# Nanobody changes at the surface of an Actinomycetota protein

The target is a phospholipase/carboxylesterase/thioesterase domain-containing protein from Actinomycetota.

Target sequence, possibly a single domain: MIRELGFPDRETFTASYERASAWLDGLDFPPERTVIGGFSQGAVMSYALGLGADRPRPAGILALSGFVPTVGGFTLDLERPLPPIAIGHGTYDPVIGVDWGRQARERLEAVGADVLYREYPLPHTIDPGFLAELQHWIQQTFSAGSSAPAASREPS

Starting nanobody, numbered sequentially rather than by an antibody scheme: QVQLVESGGGSVQAGGSLRLSCAASGSTSSIIMFGWFRQAPGKEREGVAALFTFSGGTYYANSVKGRFTVSLDNAKNTVYLQMNSLKPEDTALYYCAANTPDFFVLGPFGPYAYWGQGTQVTVSA

The predicted pose of the binder on its target:
Amino acid sequence: MIRELGFPDRETFTASYERASAWLDGLDFPPERTVIGGFSQGAVMSYALGLGADRPRPAGILALSGFVPTVGGFTLDLERPLPPIAIGHGTYDPVIGVDWGRQARERLEAVGADVLYREYPLPHTIDPGFLAELQHWIQQTFSAGSSAPAASREPS
Amino acid sequence: QVQLVESGGGSVQAGGSLRLSCAASGSTSSIIMFGWFRQAPGKEREGVAALFTFSGGTYYANSVKGRFTVSLDNAKNTVYLQMNSLKPEDTALYYCAANTPDFFVLGPFGPYAYWGQGTQVTVSA
Repeated sequence: MIRELGFPDRETFTASYERASAWLDGLDFPPERTVIGGFSQGAVMSYALGLGADRPRPAGILALSGFVPTVGGFTLDLERPLPPIAIGHGTYDPVIGVDWGRQARERLEAVGADVLYREYPLPHTIDPGFLAELQHWIQQTFSAGSSAPAASREPS
Repeated sequence: QVQLVESGGGSVQAGGSLRLSCAASGSTSSIIMFGWFRQAPGKEREGVAALFTFSGGTYYANSVKGRFTVSLDNAKNTVYLQMNSLKPEDTALYYCAANTPDFFVLGPFGPYAYWGQGTQVTVSA
């Protein structure tokens, strides 16, 4: 049975989150200088790993056709300075309705996040035009992170 | 699922050229990025070149910039690494890597989900 969107199954979510957390912790690359991203469930996990209270702040979050998860026992930290966030969503997505992308944008902007938001007239898929635009966004994010010896973030 | 198979490695004298190939199979239409990595004996694996499939944007490690060129043949689902002006320091096992949009960490040489077996490049002085 599919659980209600926005509220992933706790056990499945926790297992995936812990695996992804361990994988990220094993990287020989500073997490604060990376962009974490994904499509669909990967976008959900990208929000979780990028905004989670027990995770380091990444250089950026790229969420394609996803939502910000609410899961028992999992805590987001929206009180700290947030990284730049890029969000893309198909307007007639039948799997994860576009209102989830809009709500993610609204929630994150309300707490001061710098959000690049795009909608496109597509179903549950990724717009190639948006991916091309994202290359420049990613480059700006890496340049800001790689050139900053202090902890401050100033996306271009 | 994506499978990657490298080829084109071999031995060459300093100043020579080689072209590596990486043939992708499986769910290749979903690949958003290819990377080339190398690992010399006793050293950490390092990024060499990367290509975004959706824009054609490329990135190179400083040690290979101007000498190496990455390219993609979409019709064959094959990414290439043209290596010119080779130096003994380029001796390494070269790996192809790829990411799909499911979940990824982006950086020109960030982590990749799919990896090939590697092809050896040896450059003699």

All structures and binding effects here are computed predictions, and experiments could show something different.

## CDR2 and the target helix

The first mutant is Phe54Ala, in the binder's CDR2, where the phenyl ring rests on target Leu131 and Ala132. Predicted affinity is essentially unchanged. Alanine still touches both residues, which suggests that the ring adds little here. The starting design remains the parent sequence, the best so far and the basis for the next mutant.

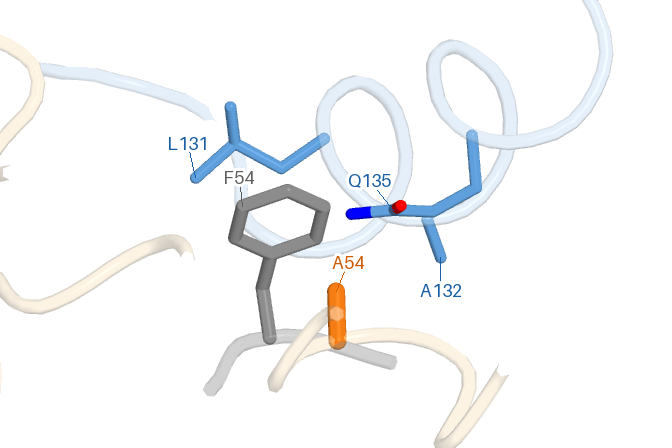
Phe54Ala, with the old side chain in gray, the new one in orange, and target Leu131, Ala132 and Gln135 in blue. The close-ups each come from a single predicted structure, whose polar contacts are dashed; the text follows the consensus of the predictions, so the two can differ.

Phe52Ser+Tyr59Leu replaces two CDR2 aromatics: Phe52 lies against target Gln135, and Tyr59 touches and hydrogen-bonds to target Gln139. The pair is predicted to impair binding and is dropped. The mutant cannot be placed reliably on the target, so its contacts are unknown. Lost aromatic surface or the lost hydrogen bond could be responsible.

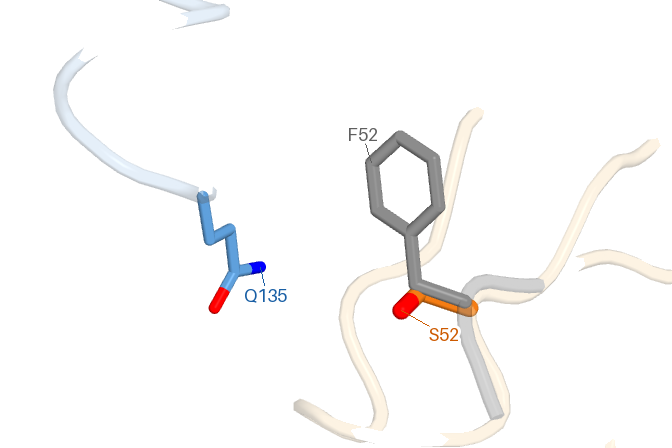
Phe52Ser beside target Gln135.

## CDR3 along the target strand

Phe103Val+Leu106Ile alters CDR3. Phe103 sits among target Trp23, Ile36, Gly42 and Leu49, while Leu106 makes a backbone hydrogen bond with target Val35 and leans on Ile138 and Phe142. Predicted affinity falls, and the parent sequence stays. No dependable bound structure emerges. Valine may be too short to replace the ring, or isoleucine's branching may fit poorly, but the two effects cannot be separated.

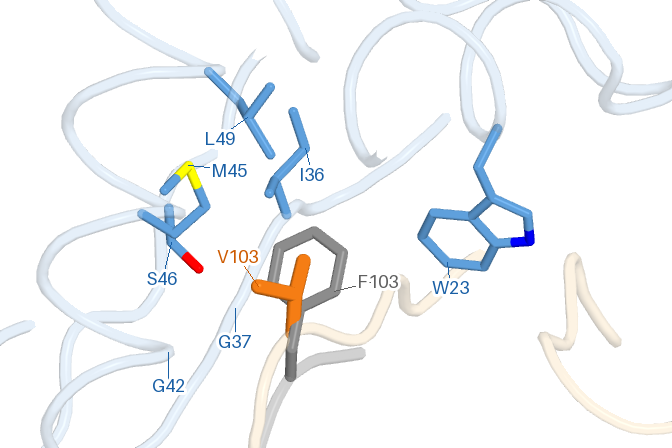
Phe103Val among target Trp23, Ile36, Gly42 and Leu49.

Pro101Ile changes a CDR3 residue that hydrogen-bonds, backbone to backbone, with target Phe39 and touches Ile126. Predicted affinity rises sharply, and this mutant becomes the parent sequence. Isoleucine keeps both interactions and also reaches target Leu64, on a strand. Elsewhere, binder Phe54 gains contact with target Gln135, and binder Pro111 loses target Trp23. The likely benefit is that a larger aliphatic side chain covers more hydrophobic surface while leaving the backbone pairing intact.

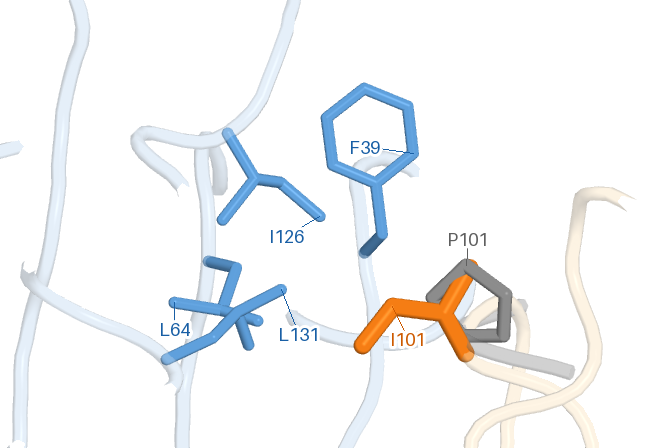
Pro101Ile with target Phe39, Leu64, Ile126 and Leu131.

## The rim and the center of the interface

Tyr59His changes a CDR2 residue that now only grazes target Gln135 and Gln139. Predicted affinity holds steady, and the change is not kept. Histidine makes no consistent contact with the target, so the tyrosine was probably contributing little.

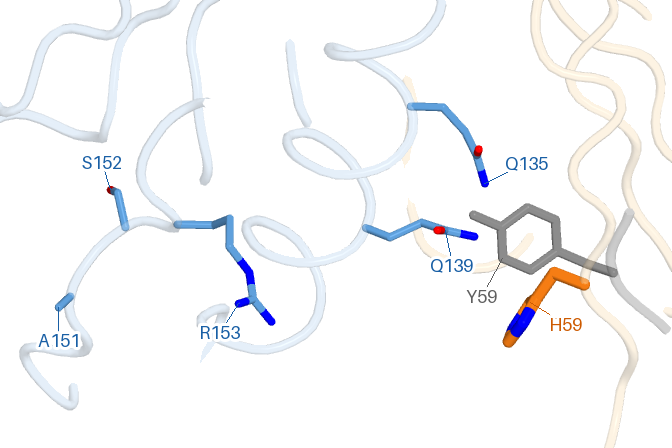
Tyr59His near target Gln135, Gln139 and Arg153.

Phe104Asn+Tyr112Glu puts polar side chains in place of two CDR3 aromatics. Phe104 hydrogen-bonds to the backbone of target Gly37 and lies against Gly37, Gly38 and Leu62, whereas Tyr112 just brushes target Trp23. This mutant is expected to be a much weaker binder and is discarded. Its position on the target is uncertain. Phe104Asn is the natural suspect, since a small amide substitutes poorly for a ring on a nonpolar surface, although the new charge at 112 may also matter.

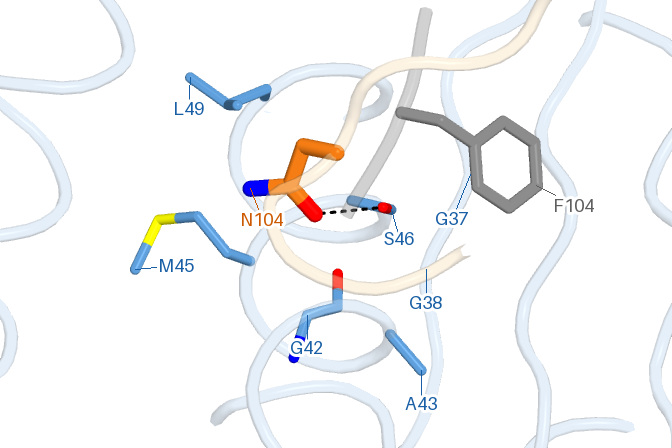
Phe104Asn with target Gly37, Gly38, Gly42 and their neighbors.

Tyr59Ser+Gly107Tyr removes a ring from CDR2 and adds one to CDR3. Tyr59 has only glancing contact with target Gln135 and Gln139, as Gly107 does with target Phe29, Arg33 and Phe142. Binding is predicted to be about the same, so the parent sequence stands. Ser59 has no stable partner, while Tyr107 settles against target Pro30, Arg33 and Thr34. Target Trp23 regains binder Pro111 but loses binder Val105. Gains and losses may cancel: new contacts alone do not guarantee higher predicted affinity.

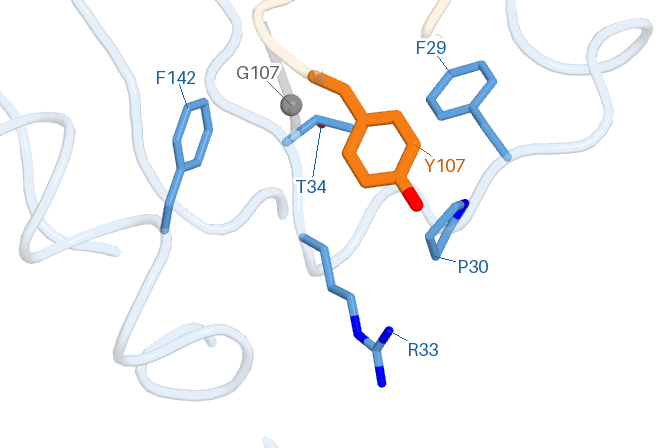
Gly107Tyr with target Phe29, Pro30, Arg33, Thr34 and Phe142.

Phe52Leu replaces the CDR2 ring that rests on target Gln135. Predicted affinity hardly moves, and Phe52 stays. Leucine only skims Gln135, which suggests that close contact there is worth little in this parent sequence.

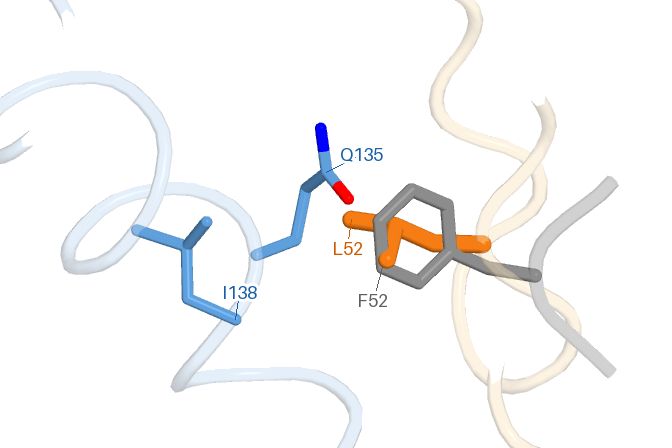
Phe52Leu beside target Gln135 and Ile138.

Phe104Tyr adds a hydroxyl to the CDR3 ring that lies on target Gly37, Gly38 and Leu62. It is predicted to impair binding severely and is rejected. The backbone hydrogen bond to Gly37 survives, but the nanobody shifts, the ring trades its former contacts for target Gly42, and binder Phe103 loses target Ile36. Glycines let a ring approach the backbone closely, and such a snug site probably has no room or hydrogen-bond partner for a hydroxyl.

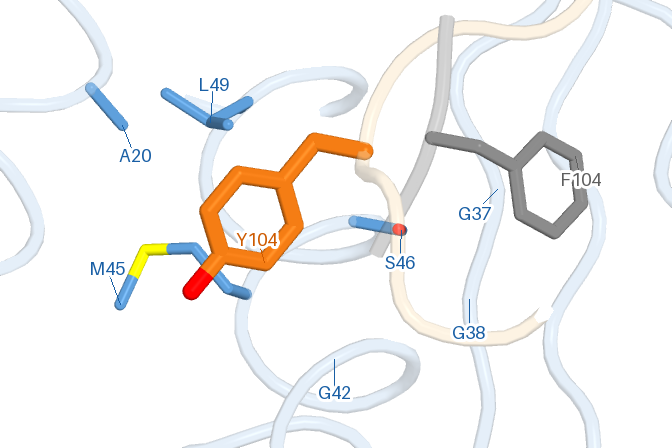
Phe104Tyr with target Gly37, Gly38, Gly42 and Met45.

Val105Trp enlarges the next CDR3 residue, which touches target Trp23 and Thr34. The mutant is expected to be a weaker binder, so valine stays. Tryptophan keeps Thr34 and reaches target Leu24 and Ile36 but gives up Trp23, while binder Phe103 picks up target Met45. These contacts do not readily explain the result, though the bulky indole may strain the loop's fit.

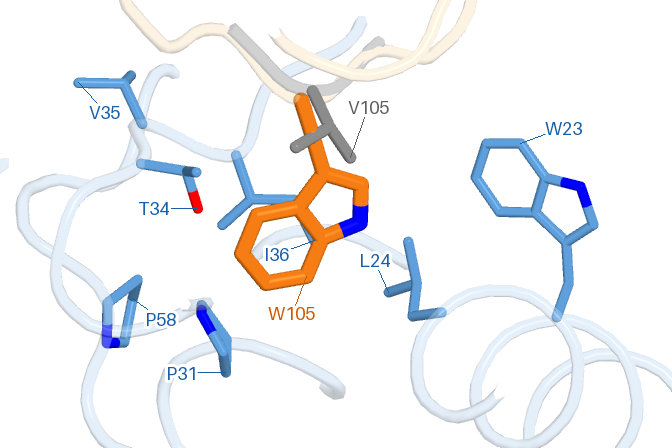
Val105Trp among target Trp23, Leu24, Thr34 and Ile36.

## The helix face and the strand's end

Phe54Ala is now made in the parent sequence carrying Ile101, where the ring contacts target Leu131 and Gln135. It is predicted to improve binding and is carried forward. Ala54 keeps Leu131, binder Ser55 gains target Ala132, and binder Val105 gains target Leu24. Removing the ring may let the loops settle closer. The same change was neutral in the starting design, so its value appears to depend on Pro101Ile.

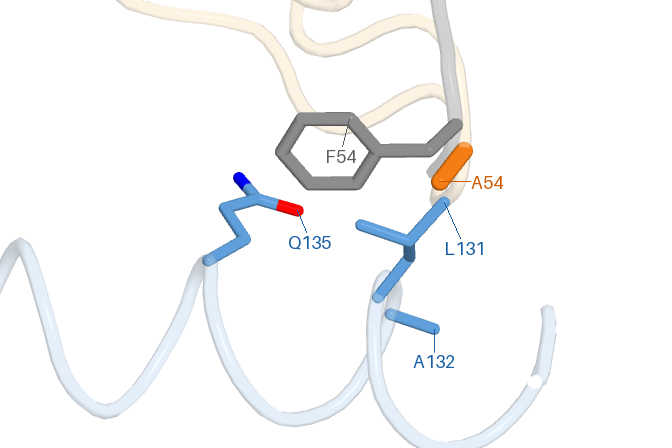
Phe54Ala beside target Leu131, Ala132 and Gln135.

Tyr59Gln+Asp102Glu involves both loops. Tyr59 lies at the fringe of target Gln139, Arg153 and Glu154, and Asp102 shares a backbone hydrogen bond with target Phe39. Predicted affinity rises, and both changes enter the parent sequence. Gln59 touches Gln139 only lightly, Glu102 keeps the backbone bond, and binder Ala54 gains target Ala132. These small differences leave the cause unclear, and neither change can be credited alone.

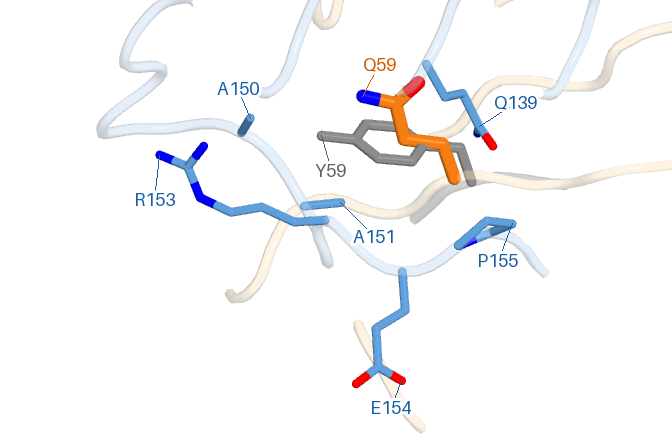
Tyr59Gln near target Gln139, Arg153 and Glu154.

Phe52Leu is repeated in this parent sequence, where the ring lies across target Gln135, Ile138 and Gln139. Predicted affinity falls steeply, and Phe52 is retained. Leucine touches both glutamines but misses Ile138. The ring seems to have acquired a hydrophobic contact that leucine cannot supply, which would explain why a previously neutral change is now costly.

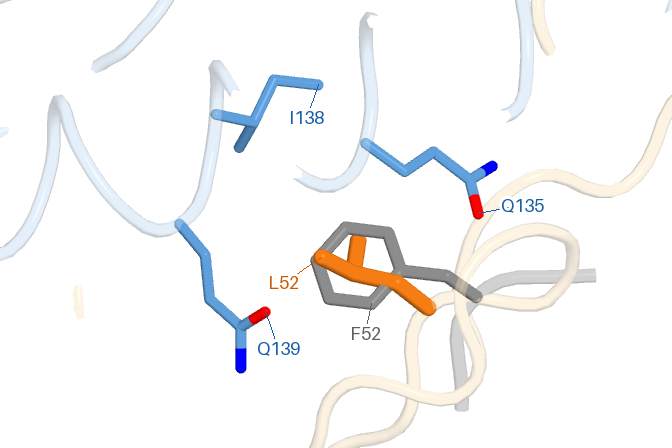
Phe52Leu with target Gln135, Ile138 and Gln139.

## The aromatic residues of CDR3

Phe109Leu changes a residue in faint contact with target Phe29. It is predicted to impair binding and is not adopted. Leu109 has no persistent target contact, and binder Leu106 loses target Ile138 and Phe142. Phe109 may therefore act indirectly, supporting the loop shape that presents Leu106 to the helix.

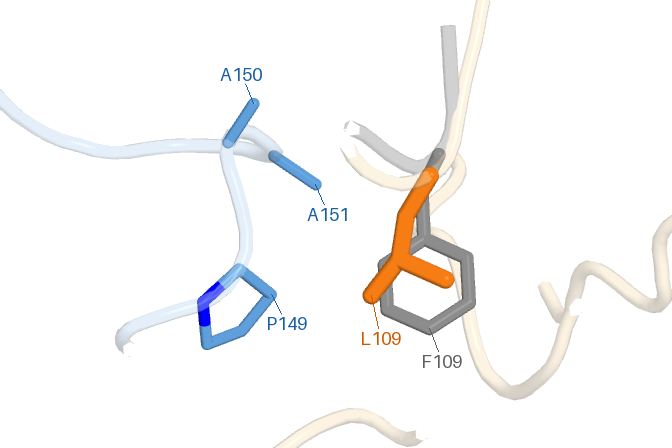
Phe109Leu with target Pro149, Ala150 and Ala151.

Phe104Tyr+Phe109Tyr adds hydroxyls to two rings, the first lying on target Gly37, Gly38 and Leu62, the second grazing target Phe29. The mutant is expected to be a far weaker binder, leaving the parent sequence in place. The nanobody shifts, and Tyr104 keeps its backbone bond but loses its other contacts, while Tyr109 still grazes Phe29. Since Phe104Tyr alone caused a large predicted loss, it is probably the main cause here.

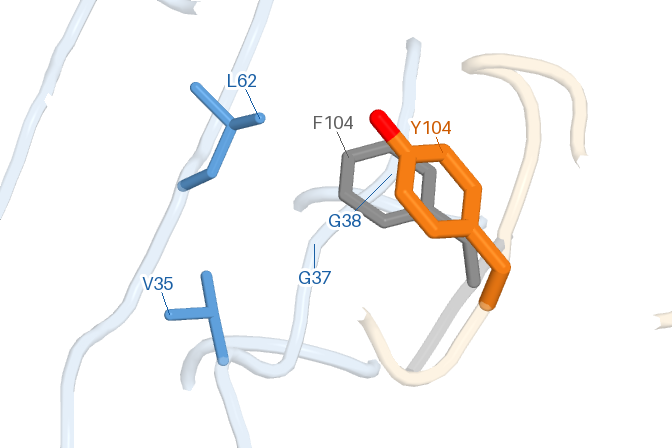
Phe104Tyr with target Val35, Gly37, Gly38 and Leu62.

Ala54Val+Phe103Leu combines a CDR2 change with one in CDR3. Ala54 touches target Leu131 and Ala132, and Phe103 nestles among target Trp23, Ile36, Gly42 and Leu49. Predicted affinity falls greatly, and neither change is kept. Val54 adds target Pro128 to its contacts, whereas Leu103 loses Ile36 and Leu49. An underfilled hydrophobic pocket is the likely reason, consistent with the mutant containing Phe103Val, although position 103 is never changed alone.

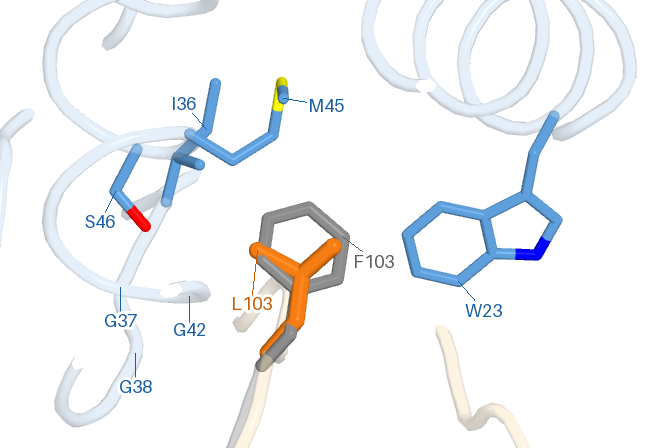
Phe103Leu among target Trp23, Ile36, Gly42 and Met45.

## The whole interface

The best design is Phe54Ala+Tyr59Gln+Pro101Ile+Asp102Glu. It is expected to be a much stronger binder than the starting nanobody, and its interface is modelled with confidence.

Final sequence: QVQLVESGGGSVQAGGSLRLSCAASGSTSSIIMFGWFRQAPGKEREGVAALFTASGGTQYANSVKGRFTVSLDNAKNTVYLQMNSLKPEDTALYYCAANTIEFFVLGPFGPYAYWGQGTQVTVSA

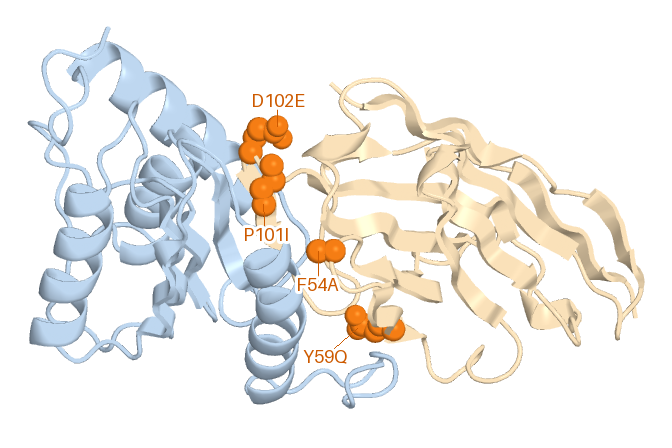
The final complex, with the target in pale blue, the binder in pale orange, and side chains that differ from the start as orange spheres.

The predictions favor a CDR3 whose backbone pairs with the target strand at Val35, Gly37 and Phe39, and whose hydrophobic side chains fit the surfaces alongside. In the binder, that means isoleucine at 101 to reach target Leu64 and Ile126, phenylalanine rather than tyrosine at 104, and compact valine rather than tryptophan at 105. Binder Phe103 and Leu106 also appear worth keeping, on the evidence of paired changes, as does Phe109, which may support the loop.

Against the target helix, the predictions favor phenylalanine at binder position 52 and, with Ile101 present, a small alanine at 54. Position 59 tolerates several polar side chains, and Gln59 with Glu102 is favored as a pair. The changes to avoid are polar groups at 104, great bulk at 105, and smaller aliphatic side chains in place of the rings at 52, 109 and probably 103.